# Fitting a minibinder to TsaE

How do you grip a surface where greasy side chains sit among acids? The site here, on the tRNA threonylcarbamoyladenosine biosynthesis protein TsaE from a Deltaproteobacteria bacterium, places leucine and methionine among glutamates and asparagines, with loops alongside. A binder has to cover the nonpolar groups without depriving the polar ones of partners.

Target sequence: MWLNTCLLPSKGLVYMCEFILKDHIETLRLGEQFSSLLSGGEIVGLCGELGSGKTTFVKGVMNGLAYEGYVKSPTFTIVNSYKTKTLLVHHFDLYRLSSFEELNLMGFENYPGSDSVILIEWFDRFDELTRLNHIRVDFEYLDENTRRIHFSTNSPEYNDIIKKIQRLK

Starting binder: QRVTREELIELFEEVLKETEDEKDKRVIRSALAFLEQNPNIKLSDKQKEFRYEYVEKQKEKNKEEREKKNQ

Here is the predicted structure of the unmutated complex.
């Protein structure tokens, strides 16, 4: 079921879009489709429990960007960087970090750029990150095979991307 | 400006040698990896001071842990 729960207030409108996905192949495909909307400069926060589909979604994004290498969650390295034909992708996993201070030590503030996309697993672990302009993707475990994936943003600059995501079904 | 990238690397290496906690070691190694792998990134004065202050805090933590073991 698709939900468009955003009202159209004046400035600062928040848009959101929901998908119910029946298997990991659908999660991969959604990630691939989402990648076509990325142009660089985006911060994408991935929130959800372990096994909810975050890394599968990232693999889909990388497939859509024609990356041919191996992609896995950087749980132990904290960040993996991938050079694709069009964009530099920085894939973060904050699961093992204890503080936002540790993330800064790793040079997080130097990763955003107009030719790069930041994908952050466990995005909601630190409130400091949620203040940045971002696209948020929430992964909910409905049952063994079924996931609810919900796109939202805190910034008007990403409203057009959210609208385009709604058109994917 | 007072602390260079190379001086920060040396400071992190020194504190790593004195650090026993495995989680703390991992953080220090990650900070070193960033500094070593990105030589062309110019660090701001605030970024340098932040890292210097982090090293000083870790040295103090290490000192307190040694003192607890001696009690």
């Amino acid at each position: 079921m698709w939900l468009n729960t955003c009202l159209l207030p004046s400035k600062g409108l928040v848009y959101m879009c929901e998908f119910i996905l029946k298997d990991h192949i659908e999660t991969l495909r959604l990630g691939e489709q989402f990648s076509s909307l990325l142009s660089g400069g985006e911060i994408v926060g991935l929130c959800g429990e372990l096994g909810s589909g975050k890394t599968t979604f990232v693999k889909g994004v990388m497939n859509g960007l024609a990356y041919e290498g191996y992609v896995k969650s950087p749980t132990f390295t904290i960040v993996n960087s991938y050079k694709t034909k069009t964009l530099l992708v920085h894939h973060f996993d904050l699961y093992r970090l204890s503080s936002f201070e540790e993330l800064n030590l790793m040079g997080f503030e130097n990763y955003p750029g107009s030719d790069s996309v930041i994908l952050i697993e466990w995005f909601d672990r630190f409130d400091e990150l949620t203040r940045l302009n971002h696209i948020r993707v929430d992964f909910e475990y409905l049952d063994e095979n079924t996931r609810r994936i919900h796109f939202s943003t805190n910034s008007p600059e990403y409203n057009d991307i959210i609208k385009k995501i709604q058109r994917l079904k | 400006q007072r602390v260079t990238r190379e001086e920060l690397i040396e400071l992190f290496e020194e504190v790593l040698k004195e650090t026993e906690d495995e989680k703390d070691k991992r953080v220090i190694r990650s900070a070193l990896a960033f500094l070593e792998q990105n030589p062309n990134i110019k660090l701001s004065d605030k970024q340098k001071e932040f890292r210097y202050e982090y090293v000083e805090k870790q040295k103090e933590k290490n000192k307190e842990e040694r003192e607890k073991k001696n009690q």

The binder has 71 residues, and every residue named with a higher number belongs to the target. Its second helix lies against target E102, L105 and M106, while its third runs from E101 to N110. All structures and binding outcomes here are computed, not measured. Each variant is made from the best design so far, the working design, and compared with it.

## 1. F34->Y and Y54->A

Predicted affinity drops sharply. Binder F34, in helix 2, packs against target M106, G107 and N110, while Y54, in helix 3, covers E101 and L105. The variant has no reliable pose, so the added hydroxyl and the deleted ring both remain suspects.

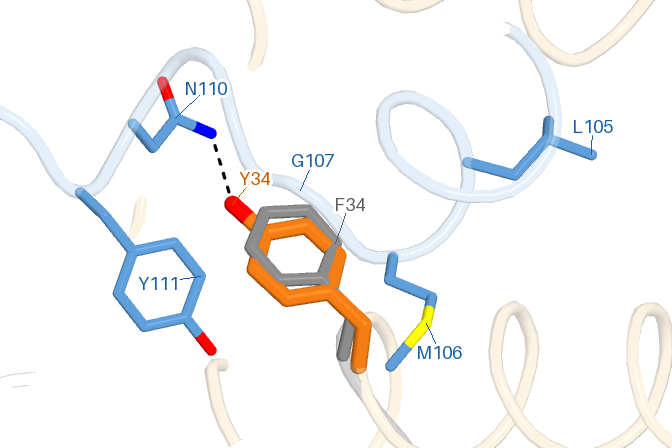
F34->Y near target M106, G107 and N110, with the old side chain gray, the new one orange and target residues blue. In every panel, a dashed line is a polar contact in that particular model; the text follows the consensus of the predictions, so the two can differ.

## 2. V27->N, I41->V and Q47->K

The computed verdict is strongly detrimental, with no convincing complex. Originally, V27 rests on target E102, loop residue I41 rests on N110, and Q47 hydrogen-bonds to E109 and N110. Lysine cannot accept hydrogen bonds as glutamine does, though any of these mutations could be responsible.

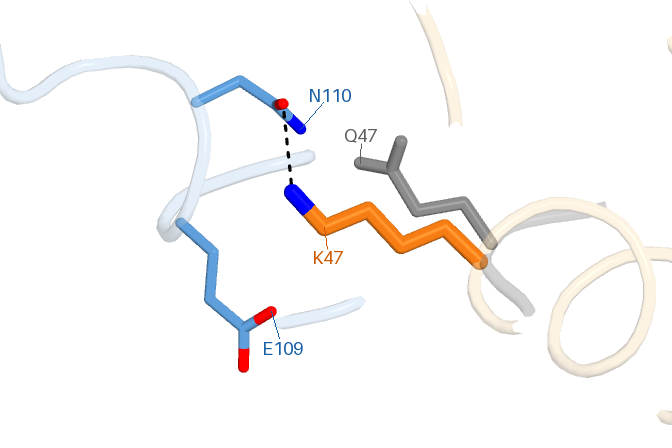
Q47->K beside target E109 and N110.

## 3. Q47->F and K57->R

This variant is expected to lose much of its affinity, and its placement is uncertain. Arginine could in principle keep K57's salt bridge to target E101, but phenylalanine cannot reproduce Q47's hydrogen bonds, making it the likelier cause.

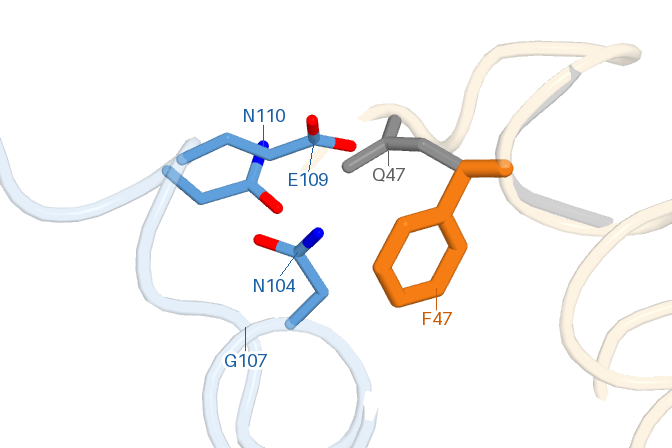
Q47->F near target E109 and N110, with the variant laid onto the earlier design's pose.

## 4. F12->L

In silico, affinity declines steeply and no dependable pose emerges. F12, in helix 1, only grazes target L105, so contacts do not explain this. Its ring may support the binder's own fold.

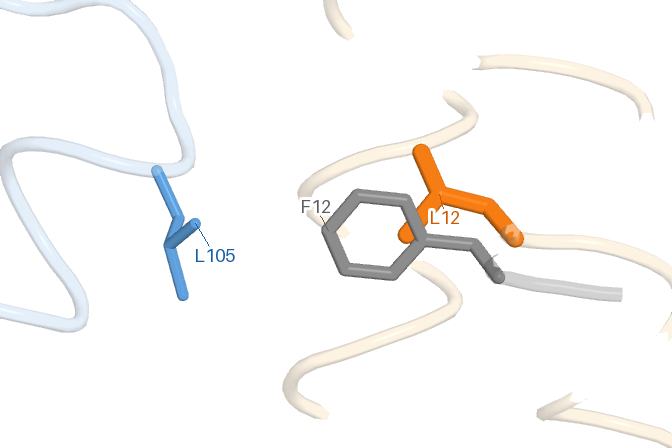
F12->L beside target L105.

## 5. R26->N and F34->L

Modelled affinity falls far below the working design's. Binder position 26 trades a hydrogen bond to target R96's backbone for one to F76's. L34 loses the ring's packing on M106 and merely brushes L105, G107 and N110. Although K23 gains a salt bridge to E102, Q47 and Y54 lose contacts, suggesting a shifted interface.

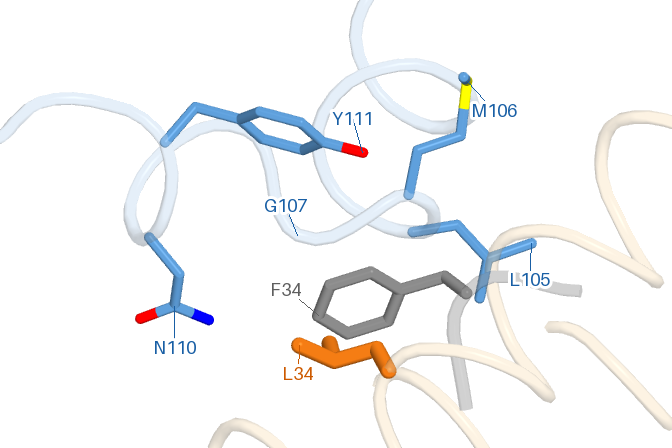
F34->L near target L105, M106, G107 and N110.

## 6. K23->H

The prediction is favorable. K23, in helix 2, has no steady target contact, whereas H23 hydrogen-bonds to S98 and E102 and packs against E102. A compact ring that can donate and accept hydrogen bonds plausibly suits this polar spot better than a flexible lysine. H23 joins the working design.

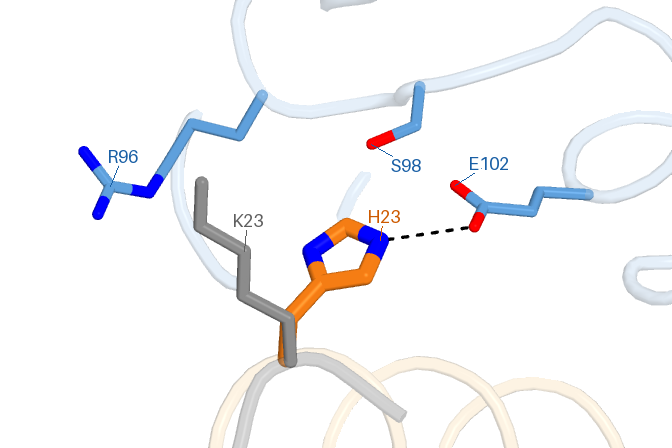
K23->H among target R96, S98 and E102.

## 7. R26->K and F34->I

These mutations are predicted to cost a great deal of affinity. K26 leaves a positive charge near target R96, just as arginine does. F34 spans M106, G107, N110 and Y111, but I34 reaches only M106. That lost coverage is a plausible cause, though it is not tested separately.

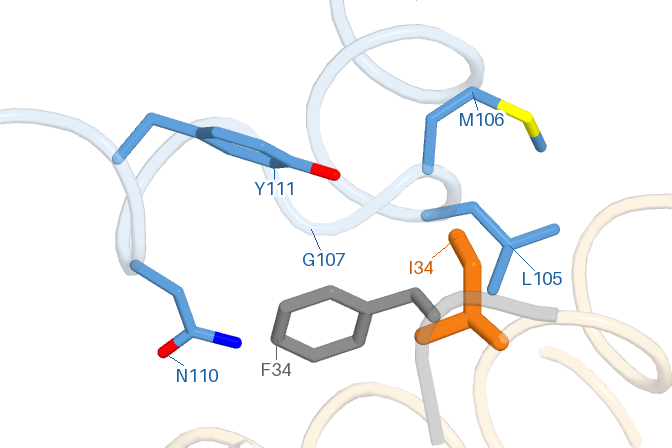
F34->I near target M106, G107, N110 and Y111.

## 8. F12->A and K57->F

Computed affinity is far lower, and the binder finds no trustworthy position. Phenylalanine cannot form K57's salt bridge with target E101, and alanine removes the ring whose replacement is already costly in variant 4. Either might suffice.

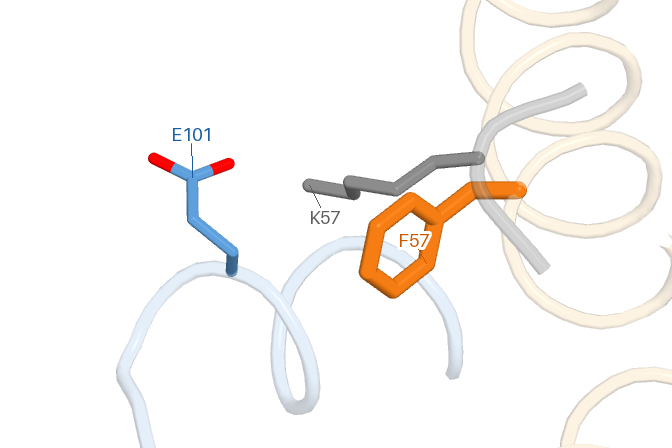
K57->F beside target E101.

## 9. V27->Q and F50->W

Modelled affinity decreases greatly, with no credible pose to inspect. V27 sits against target E102, and helix 3's F50 against E101, N104 and L105. Both replacements are larger, so crowding is possible.

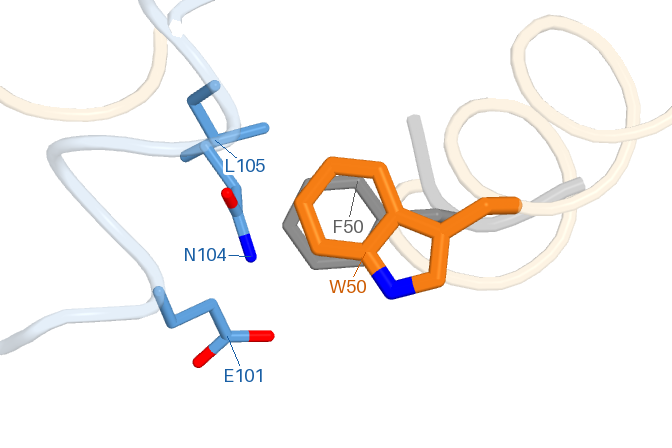
F50->W near target E101, N104 and L105.

## 10. Q47->R and F50->V

The calculation rates this pair very harmful and yields no clear binding mode. Arginine might seem a natural partner for target E109, but it replaces an amide that also bonds to N110. Valine, meanwhile, offers L105 much less surface than F50 does.

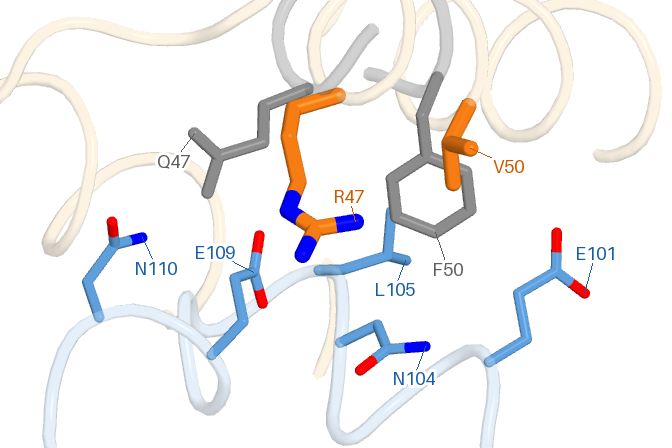
Q47->R and F50->V along target E101, N104, L105, E109 and N110.

## 11. H23->R and F34->A

A large loss of affinity is expected, and the pose is unresolved. The variant removes both the histidine bonded to target S98 and E102 and the ring covering M106 through Y111, so their contributions cannot be separated.

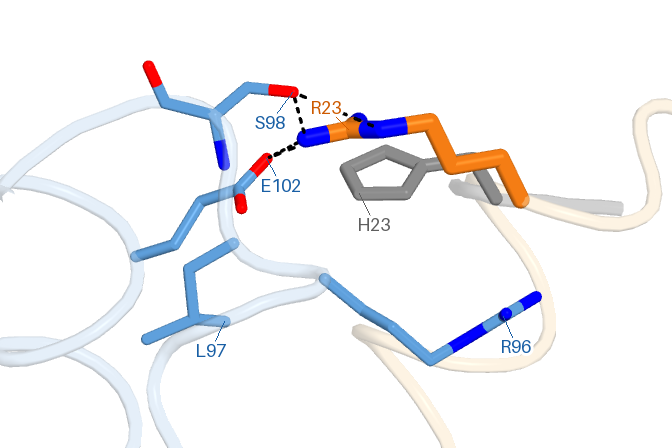
H23->R near target R96, S98 and E102.

## 12. R29->E and S30->L

In silico, affinity improves. Binder position 29 has no steady target contact before or after. S30 touches only M106, while L30 also reaches I78 and V79, so extra nonpolar packing is the likelier source of the gain. H23 shifts from S98 toward R96. Both mutations carry forward.

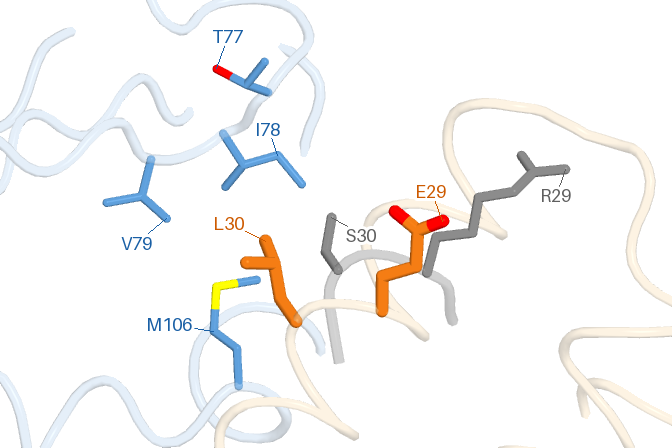
S30->L and R29->E, with target T77, I78, V79 and M106.

## 13. R51->Y

Predicted affinity decreases. R51, in helix 3, hydrogen-bonds to the backbones of target N104 and L105. Tyrosine keeps the bond and packing at L105 but lets go of N104. That may explain the decline, although contacts at H23 and Q47 also rearrange. The working design keeps R51.

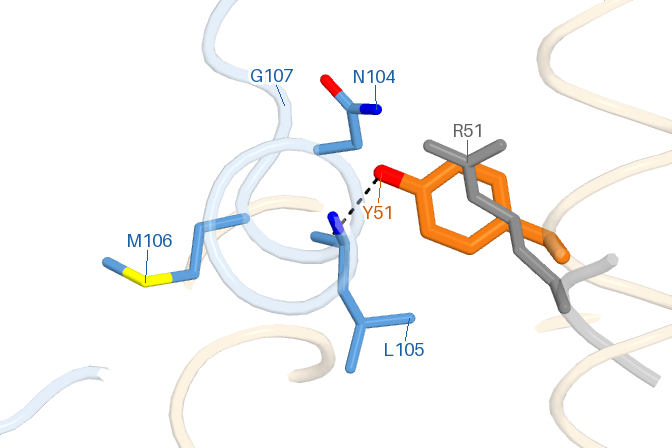
R51->Y near target N104 and L105.

## 14. R26->W and R51->Y

The computed verdict is beneficial. R26, by now packed on target T77 and I78 and bonded to T77's backbone, gives way to a tryptophan that bonds to F76's backbone and lies against F76, I78, R96 and L97. Y51 again gives up N104.

Since R51->Y alone is unfavorable, the gain points to W26. Its broad ring can cover the loops' nonpolar surface while its NH satisfies a backbone carbonyl. Both mutations are kept.

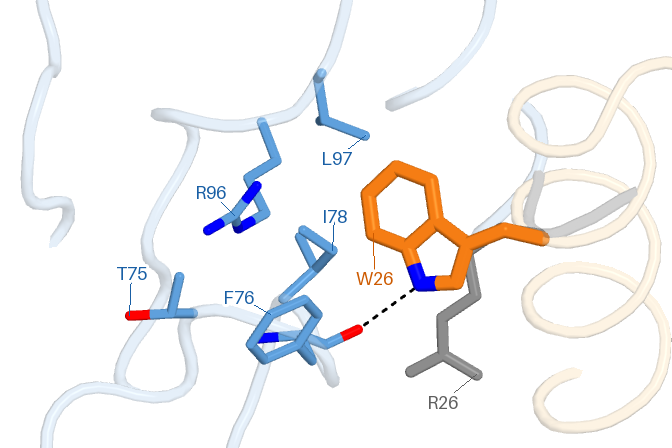
R26->W among target F76, I78, R96 and L97, with the old binder laid onto the new pose.

## 15. E13->K, I28->V and F34->W

This variant is predicted to gain affinity. Binder positions 13 and 28 make no steady target contact in either form. W34 still packs on M106, G107 and N110, and adds hydrogen bonds to Y111 and the M106 backbone. A large ring with a polar NH is the likeliest contributor, though it is not isolated. All three enter the working design.

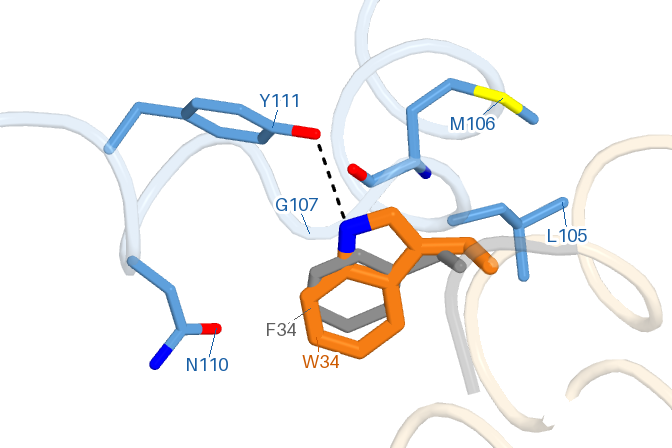
F34->W near target M106, G107, N110 and Y111.

## 16. V27->H, W34->I and Q47->Y

Modelled affinity declines drastically, leaving no believable pose. Isoleucine cannot make W34's hydrogen bonds, while bulky rings replace V27 at target E102 and Q47 at E109 and N110. The blame could lie with any of them.

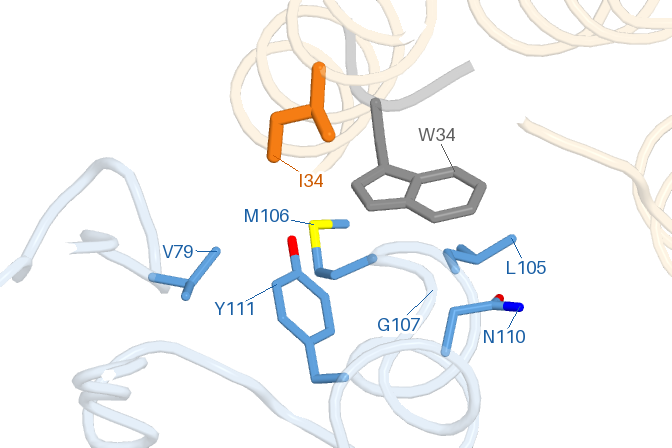
W34->I near target M106, N110 and Y111, with the variant laid onto the earlier design's pose.

## 17. F12->Y and L30->R

Predicted affinity roughly matches the working design's. Y12 keeps a ring and the same glancing contact with target L105. L30 now packs only on M106, and R30 preserves that contact while adding T77, probably because arginine's long stem can stand in for leucine. Neither is adopted.

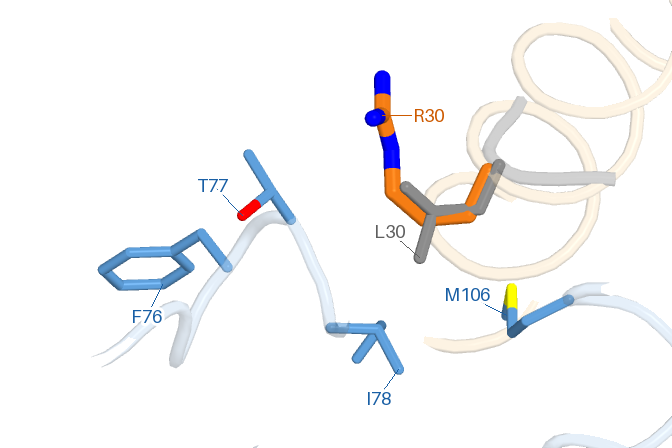
L30->R near target T77 and M106.

## 18. L30->A and W34->Q

The prediction is heavily unfavorable. A30 still touches target M106, with less bulk. Q34 retains M106 packing and the hydrogen bond to Y111, but loses G107, N110 and the backbone bond. Together, the smaller side chains appear to leave too much of this patch uncovered.

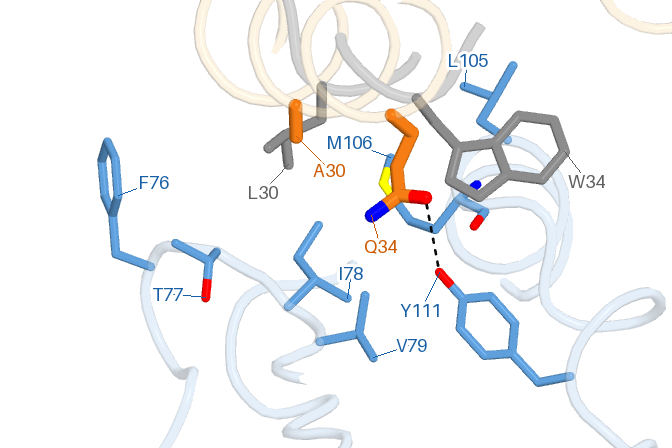
W34->Q and L30->A near target I78, M106 and Y111.

## 19. K42->L and Y51->I

Affinity is expected to stay about the same. Binder loop position 42 only skims target N110 either way. I51 packs on L105 without tyrosine's backbone hydrogen bond, suggesting that this bond is dispensable here. W34's bond to Y111 and Y54's contact with E101 also lapse. The working design is unchanged.

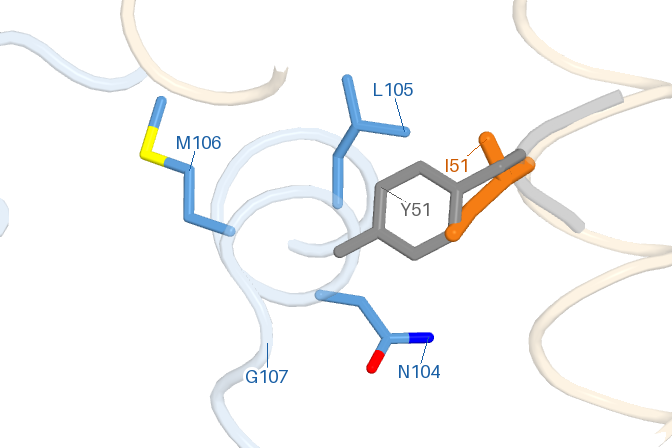
Y51->I near target N104, L105 and M106.

## What TsaE wants from a binder

The best design is variant 15, which carries E13->K, K23->H, R26->W, I28->V, R29->E, S30->L, F34->W and R51->Y. It has a confidently modelled interface and far better predicted binding than the start.

Final binder: QRVTREELIELFKEVLKETEDEHDKWVVELALAWLEQNPNIKLSDKQKEFYYEYVEKQKEKNKEEREKKNQ

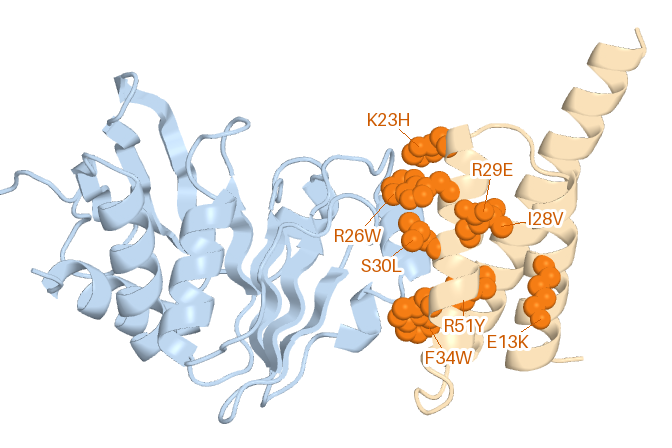
The final complex, with the target pale blue, the binder pale orange and side chains that differ from the start as orange spheres.

On the binder's second helix, the predictions favor rings that both pack and hydrogen-bond: H23 at target S98 and E102, W26 against the F76 and R96 loops, and W34 over M106, G107 and N110. Position 30 seems to suit a long side chain, leucine or arginine, on M106. Small V27 and A31 sit against E102 and L105.

On the third helix, they favor keeping Q47's amide at E109 and N110, aromatic F50 and Y54 over E101 and L105, and K57's charge at E101. That evidence is weaker, because these positions change only alongside others. Position 51 packs on L105 and looks more forgiving.

The predictions argue against shrinking position 34, replacing Q47, or removing the ring at position 12, even though that ring makes little contact with the target.